# An antibody Fv against a TonB C-terminal domain

An aspartate on a target helix is the most distinctive residue of this site: the starting antibody meets it with a histidine, a serine, a lysine and a phenylalanine. The target is a TonB C-terminal domain-containing protein from Kozakia baliensis.

Target sequence: MAPRIAAPPAPPEKQEKPGCTAPTPTYPASARVMHEQGIAVLALTLAPGGRIQSSSIARSSGYDDLDDAALSIAGHLSCQNTGSEPAQLSLPVNFRLHR

Starting Fv: VH: DVQLQESGPSLVKPSQTLSLTCSVTGDSISNNRGSWIRKFPGNRLEYMGYVNVDGGTYYNPSLKSRISITRDTSKNQYYLDLNSVTTEDTATYYCANRGLAYWGQGTLVTVSA VL: DIVLTQSPATLSVTPGNSVSLSCRASQSVSSFLHWYQQKSHESPRLLIKAASTLQSGIPSRFSGSGSGTDFTLSINSVETEDFGMYFCQQSNSAPYTFGGGTKLEIK

Co-folded model of the target and the binder:
């Protein structure tokens, strides 16, 4: 009866929480002229693997054009979801005018 | 649910001021930009202007000297005044908010002698 | 002013077929292009925000694509409730402008 040879233990898996990194949003020309600033909060649903299933404005900046700019970055987000189920994420997008 | 409803006269004489009210329920207008849009006969839509949450306004240059958009946050209402109207101002007038996600039902205003 | 040209002006389709509606801007609007449906005797209904963001309550057969000057609204497997007018609208530069519309009608 041949002895069994145990397989070596697998290396530890890296654990990551669901999350996104965002590019700097494009400041709308209309918002720049009107000096609009604020924070729009996106509500995102991330499929397993990090693909965005849905995006919406969870909290408006108060300015439609800033909210539109926040929504426009959803297709350019780099997101992770290592879980087996969809993940919900809130993502604040800050619009500030410098100089 | 957020609901908007336009009210005001359906017939206005040339040279008079057209005044409309937009009553909002289901959210505070202090949280959102309020917009006015009109649709002419023949399916042409025109964005007239807005009032922002900070009270700042924008008016379409085609209407600049004739238009005023105001609000009363205590009554949760937006207002449109368009002065010196002509028959070319005959249109269905809409108010909208939340990035034009919510629209009123529209009110037809006819300018006729 | 940024002119939005929608084509075709009228699009006849048999229910079940798929269609695409075009909106072309006279200068770049980035992705600040929005789509609305308007049926007879109704207010406009927002379908797509910011070129491609499907709005809550809008069927998944609707989708939007494009950036800059060329934009498309696509309807997969058109249903009888989809017939009506479709408008694009830009919010990149004041004055904000609408396209002239495409009428979607039964073939």

Numbering runs sequentially along each chain, without an antibody scheme. Binder residues are marked VH or VL, and unmarked residues are the target's. Every structure and effect here is computed rather than measured.

The aspartate is D68. VL covers its helix and reaches across to P28 and S30, while VH lies against the G62 and Y63 loop and pairs VH R33 with the acidic E36 and D65. Each mutant is made from, and compared with, the best design so far, called the parent.

## 1. VH V53->H and VL T53->W

Predicted affinity for the VH V53->H, VL T53->W mutant goes up. The histidine keeps the valine's packing against G62 and Y63 and adds a hydrogen bond to the G62 backbone. Where the threonine only grazes S55 and L71, the tryptophan spreads over I52, S55, L71 and A74 and hydrogen-bonds to the L71 backbone.

Covering this largely nonpolar patch plausibly helps, although either mutation could supply the gain. Both carry forward, despite a lost hydrogen bond between VH N52 and E36.

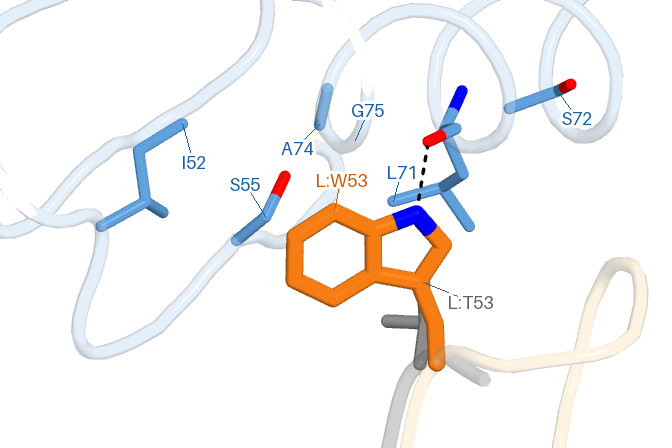
VL T53->W beside I52, S55, L71 and A74, with the old side chain gray, the new one orange and target residues blue. In every panel, a dashed line is a polar contact in that particular model; the text counts only contacts that most of the models share.

## 2. VH G56->N and VL Y96->G

With VH G56->N and VL Y96->G, affinity probably stays level with the parent's. VH position 56 has no lasting contact before or after. Removing the tyrosine costs its hydrogen bond, made to D65 in this parent, so that bond seems dispensable. The parent stays.

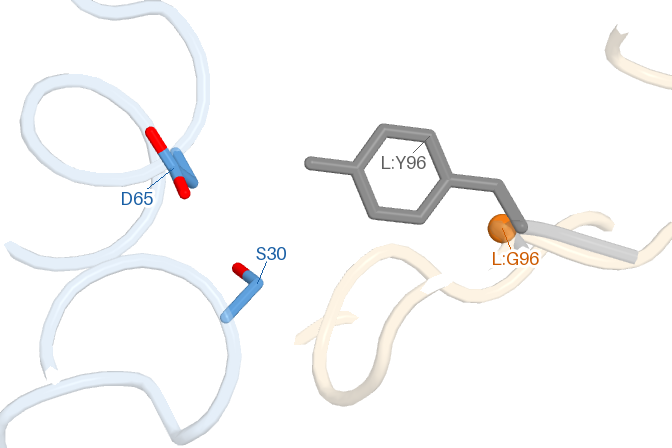
VL Y96->G beside S30 and D65.

## 3. VL F32->V and VL W53->Y

Introduced together, VL F32->V and VL W53->Y are a large setback for predicted binding. In the parent, the phenylalanine rests on P28, D68 and A69, and the tryptophan covers the L71 patch. Smaller side chains may leave both surfaces poorly covered, but the mutant cannot be placed reliably, so its contacts are unknown. It is dropped.

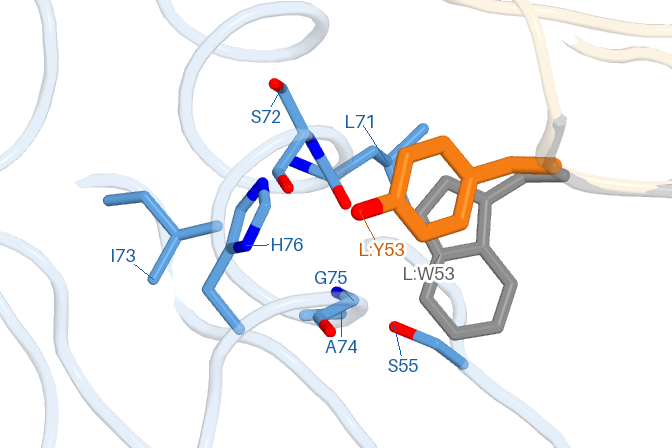
VL W53->Y, laid onto the parent's pose, near S55, L71 and A74.

## 4. VH N52->H and VL S93->I

When VH N52->H and VL S93->I enter the parent, predicted binding declines sharply. The asparagine lies against Y63, and the serine skims A29 and S30. Either bulkier replacement could crowd the interface, though no dependable structure emerges to show this. Neither is kept.

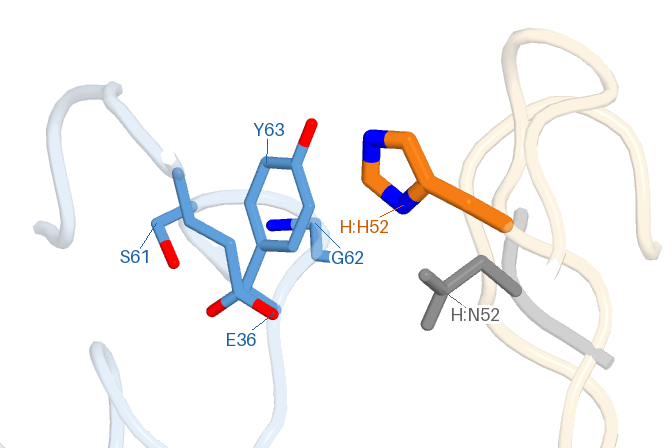
VH N52->H beside E36, G62 and Y63.

## 5. VH Y58->M and VL H34->Y

Modeling suggests that, with VH Y58->M and VL H34->Y, the binder gains affinity. Each new residue inherits the old one's role: methionine touches M34, and tyrosine packs against and hydrogen-bonds to D68. Elsewhere, VH N52 regains E36, VL F32 trades D68 for T26 and Y27, and packing on I52 and D64 is lost.

The longer reach of a tyrosine hydroxyl may seat VL better, but the mutations are not tested separately. This mutant becomes the parent.

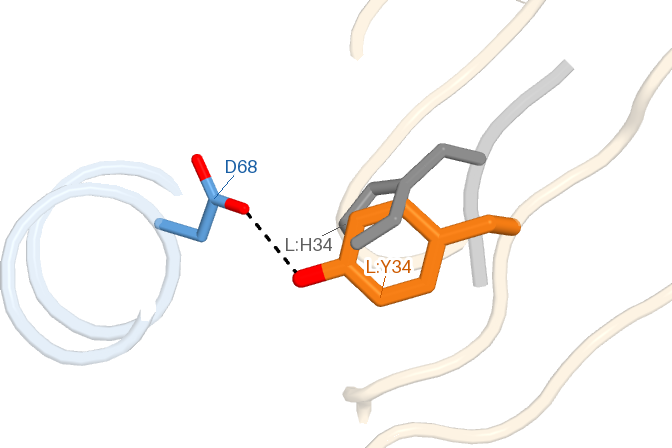
VL H34->Y beside D68.

## 6. VL F32->L and VL A50->R

Predicted affinity for the VL F32->L, VL A50->R mutant goes far down. Leucine lacks the flat ring that covers T26, Y27, P28 and A69, and arginine may not fit where alanine just reaches D68 and S72. Without a trustworthy pose, both explanations remain guesses. The parent is unchanged.

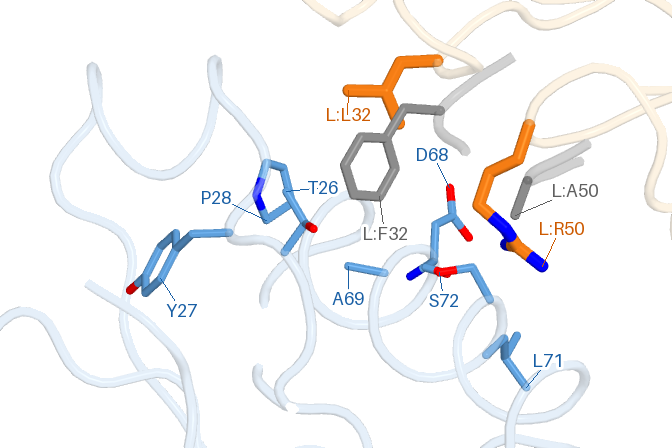
VL F32->L and VL A50->R near T26, Y27, P28, D68 and S72.

## 7. VL K49->Y and VL A94->S

With VL K49->Y and VL A94->S, affinity probably sinks far below the parent's. The lysine, a framework residue, forms a salt bridge with D68, whereas the alanine only brushes S30. Losing the positive charge is the likelier cause, although the mutant's placement is uncertain. It is discarded.

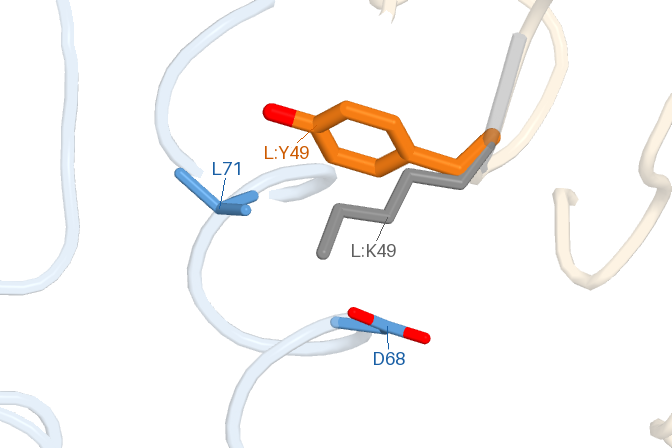
VL K49->Y, laid onto the parent's pose, beside D68 and L71.

## 8. VH D54->Y and VL S91->A

In this binder, VH D54->Y with VL S91->A is a setback for predicted binding. The tyrosine replaces a hydrogen bond to Y63 with packing, and the alanine loses the serine's backbone hydrogen bond to S30. The VH N52 bond to E36 and the VL K49 salt bridge to D68 also disappear. The added packing apparently does not repay these polar losses, and the parent stays.

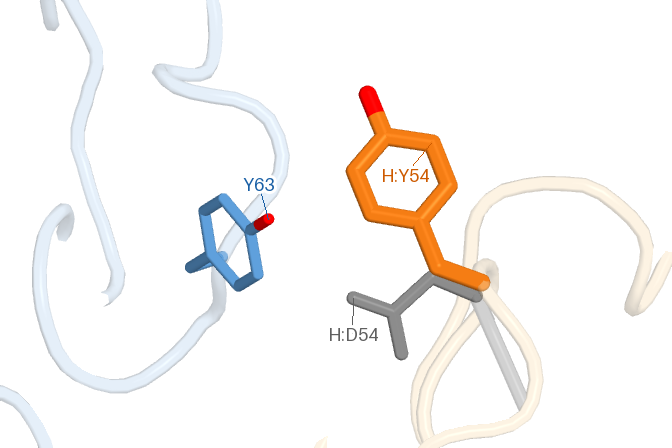
VH D54->Y beside Y63.

## 9. VL K49->Y and VL A50->N

When VL K49->Y and VL A50->N are introduced, predicted binding declines steeply. No reliable complex results. Again the charge beside D68 is removed, and again the neighboring alanine is enlarged. This echoes mutants 6 and 7, so either change may be responsible, and neither is kept.

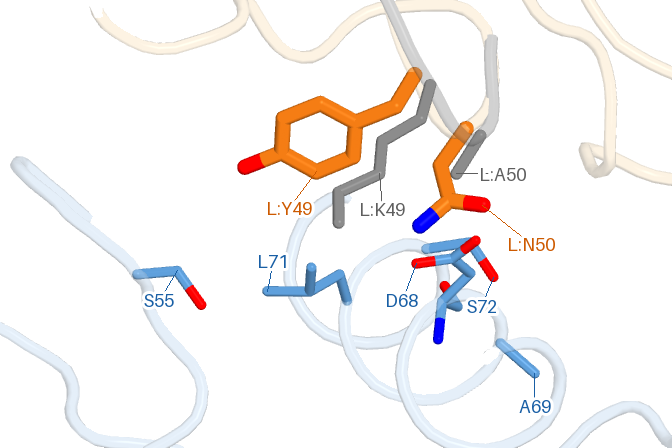
VL K49->Y and VL A50->N, laid onto the parent's pose, near D68, L71 and S72.

## 10. VH T57->Y and VL S91->G

Modeling suggests that VH T57->Y with VL S91->G raises affinity. VH position 57 hardly reaches M34 with either side chain, and the glycine gives up the backbone hydrogen bond to S30. Meanwhile VL S31 gains a hydrogen bond to S72, and VH M58 leaves M34. Glycine's flexibility might let VL settle differently, but the contacts do not clearly explain the gain. Both mutations carry forward.

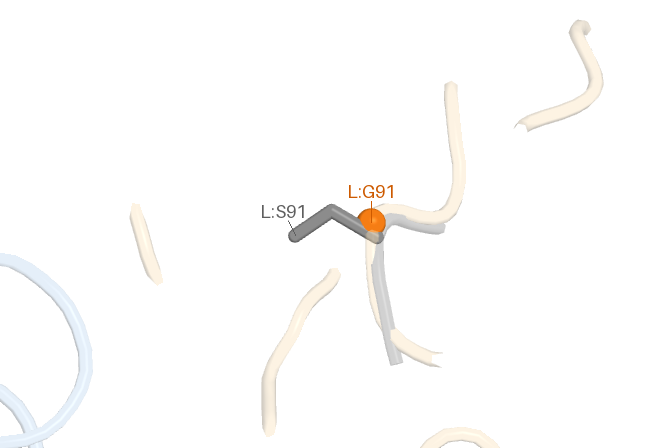
VL S91->G, with no target residue close enough to draw.

## 11. VH R33->T and VL S93->Y

Predicted affinity for the VH R33->T, VL S93->Y mutant drops a long way. The arginine bridges E36 and D65, which a short, neutral threonine cannot do, while the serine merely grazes A29. The lost salt bridges are the natural suspect, but with no credible pose, crowding by tyrosine remains possible. The mutant is dropped.

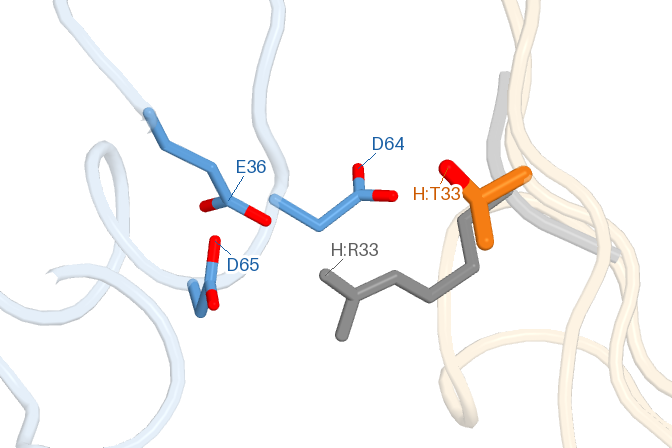
VH R33->T, laid onto the parent's pose, near E36, D64 and D65.

## 12. VH D54->W and VH R98->Q

With VH D54->W and VH R98->Q, affinity probably falls far below the parent's. Tryptophan preserves both hydrogen bonding and packing with Y63, and glutamine, like arginine, scarcely meets D64. VH R33 gains a salt bridge to D64, while VH N52 loses E36, as in mutant 8.

These shifts hardly account for so large a loss. A bulky ring may suit VH position 54 poorly, or charge near D64 may matter at a distance. The parent stays.

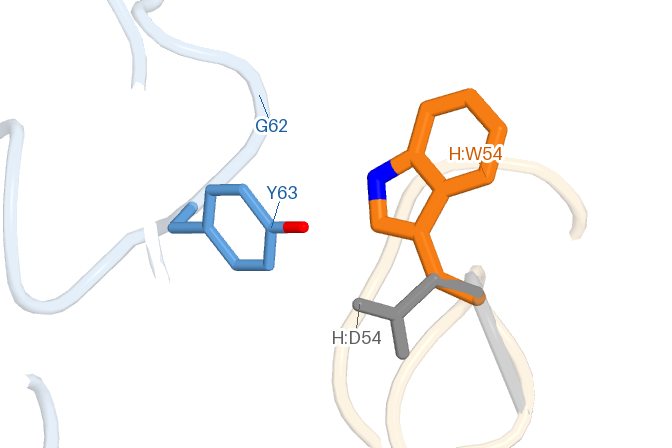
VH D54->W beside G62 and Y63.

## 13. VH R98->K and VL S93->H

Together, VH R98->K and VL S93->H are a neutral change for predicted binding. They remain at the fringes of D64 and A29, respectively, while VL K49 loses its packing on L71 and VL N92 loses a hydrogen bond to S30. Lysine conserves the positive charge, which may be why it is tolerated. Neither mutation is adopted.

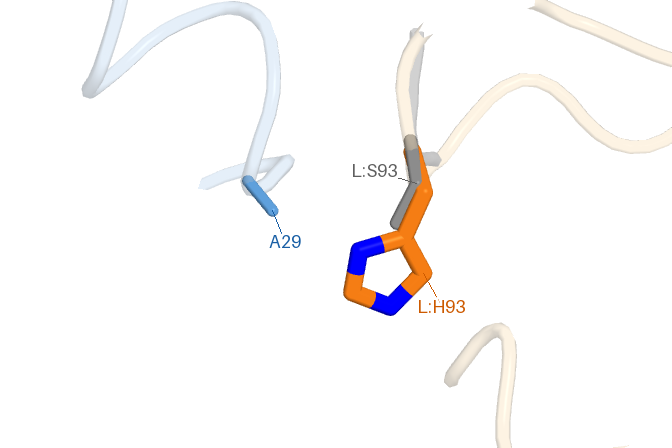
VL S93->H beside A29.

## 14. VL W53->T and VL N92->I

When VL W53->T and VL N92->I enter the parent, predicted binding declines greatly. Restoring threonine removes the ring covering S55, L71 and A74. Isoleucine, branched and nonpolar, may disturb the asparagine's hydrogen bonds to A29 and S30. The mutant has no convincing pose and is set aside.

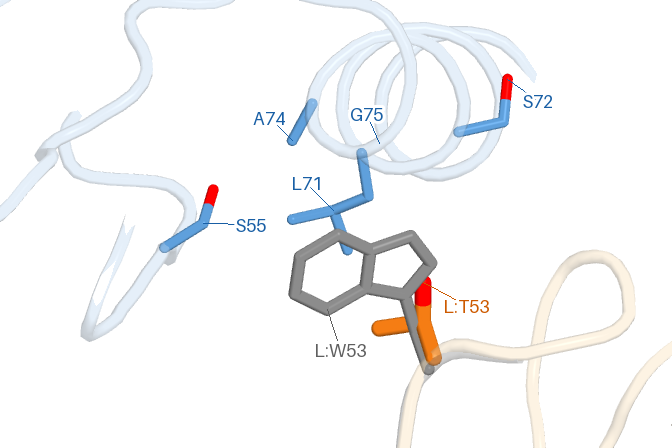
VL W53->T, laid onto the parent's pose, near S55, L71 and A74.

## 15. VH R33->D and VH G56->N

Modeling suggests that, with VH R33->D and VH G56->N, the binder loses much of its affinity. The new arrangement is uncertain, but an aspartate facing E36 and D65 would turn attraction into repulsion. Since VH G56->N appears tolerated in mutant 2, the charge reversal is the probable cause. The parent stays.

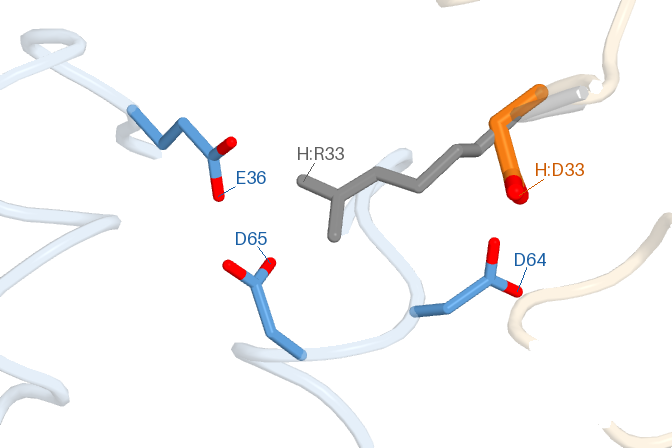
VH R33->D, laid onto the parent's pose, near E36, D64 and D65.

## 16. VL N92->Q and VL Y96->N

With VL N92->Q and VL Y96->N, affinity probably remains at the parent's level. Glutamine keeps the backbone-to-backbone hydrogen bonds with A29 and S30. The tyrosine's contacts with S30 vanish, but the VL G91 backbone picks up a bond to that serine, perhaps compensating. The mutations are not carried forward.

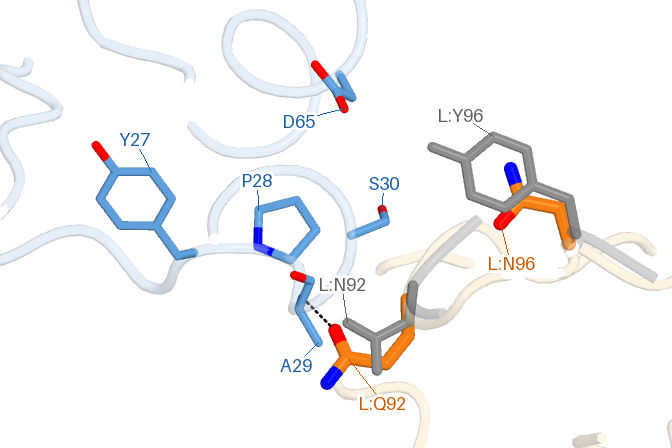
VL N92->Q and VL Y96->N near A29, S30 and D65.

## 17. VH N52->D and VL N92->Y

Introduced together, VH N52->D and VL N92->Y are a major setback for predicted binding. The Fv shifts, neither new residue holds a steady contact, VH H53 loses its packing on G62 and Y63, and VL F32 leaves T26. Aspartate probably repels E36 where asparagine donates a hydrogen bond, and tyrosine may be too large beside A29 and S30. Neither is kept.

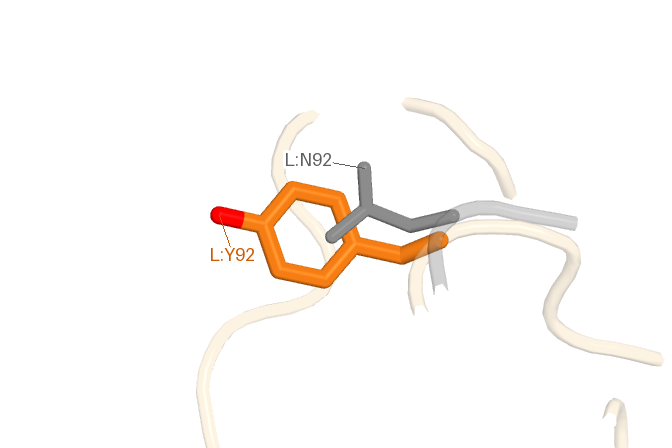
VL N92->Y, with the parent laid onto the new pose and no target residue close enough to draw.

## What the target wants

The best design is mutant 10, combining VH V53->H, VH T57->Y and VH Y58->M with VL H34->Y, VL T53->W and VL S91->G. Its predicted binding is far better than the starting design's, and its interface is modeled with moderate confidence.

Final Fv: VH: DVQLQESGPSLVKPSQTLSLTCSVTGDSISNNRGSWIRKFPGNRLEYMGYVNHDGGYMYNPSLKSRISITRDTSKNQYYLDLNSVTTEDTATYYCANRGLAYWGQGTLVTVSA VL: DIVLTQSPATLSVTPGNSVSLSCRASQSVSSFLYWYQQKSHESPRLLIKAASWLQSGIPSRFSGSGSGTDFTLSINSVETEDFGMYFCQQGNSAPYTFGGGTKLEIK

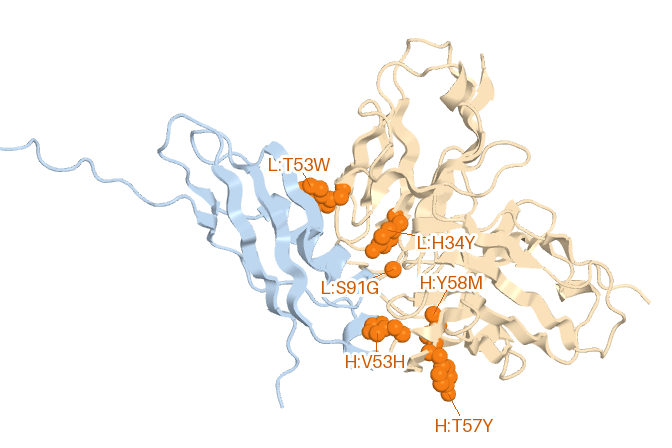
The final complex, with the target pale blue, the binder pale orange and side chains that differ from the start as orange spheres.

Because the mutations come in pairs, preferences at single positions are inferences. In VH, the predictions favor an arginine at 33 to bridge E36 and D65, a neutral hydrogen-bond donor at 52 for E36, and histidine at 53 and aspartate at 54 along the G62 and Y63 loop. A positive charge at VH 98 may also help.

In VL, they favor phenylalanine at 32 over P28, tyrosine at 34 bonding to D68, and tryptophan at 53 across L71 and A74, with lysine at 49 and a small residue at 50 beside the same helix. An amide side chain at VL 92 suits the backbone pairing with A29 and S30, while VL 96 tolerates smaller residues.

The predictions disfavor mutants that place acids opposite E36 and D65, shrink the aromatics at VL 32 and VL 53, replace VL K49 with tyrosine, or put bulky side chains at VH 52, VH 54, VL 50 or VL 92.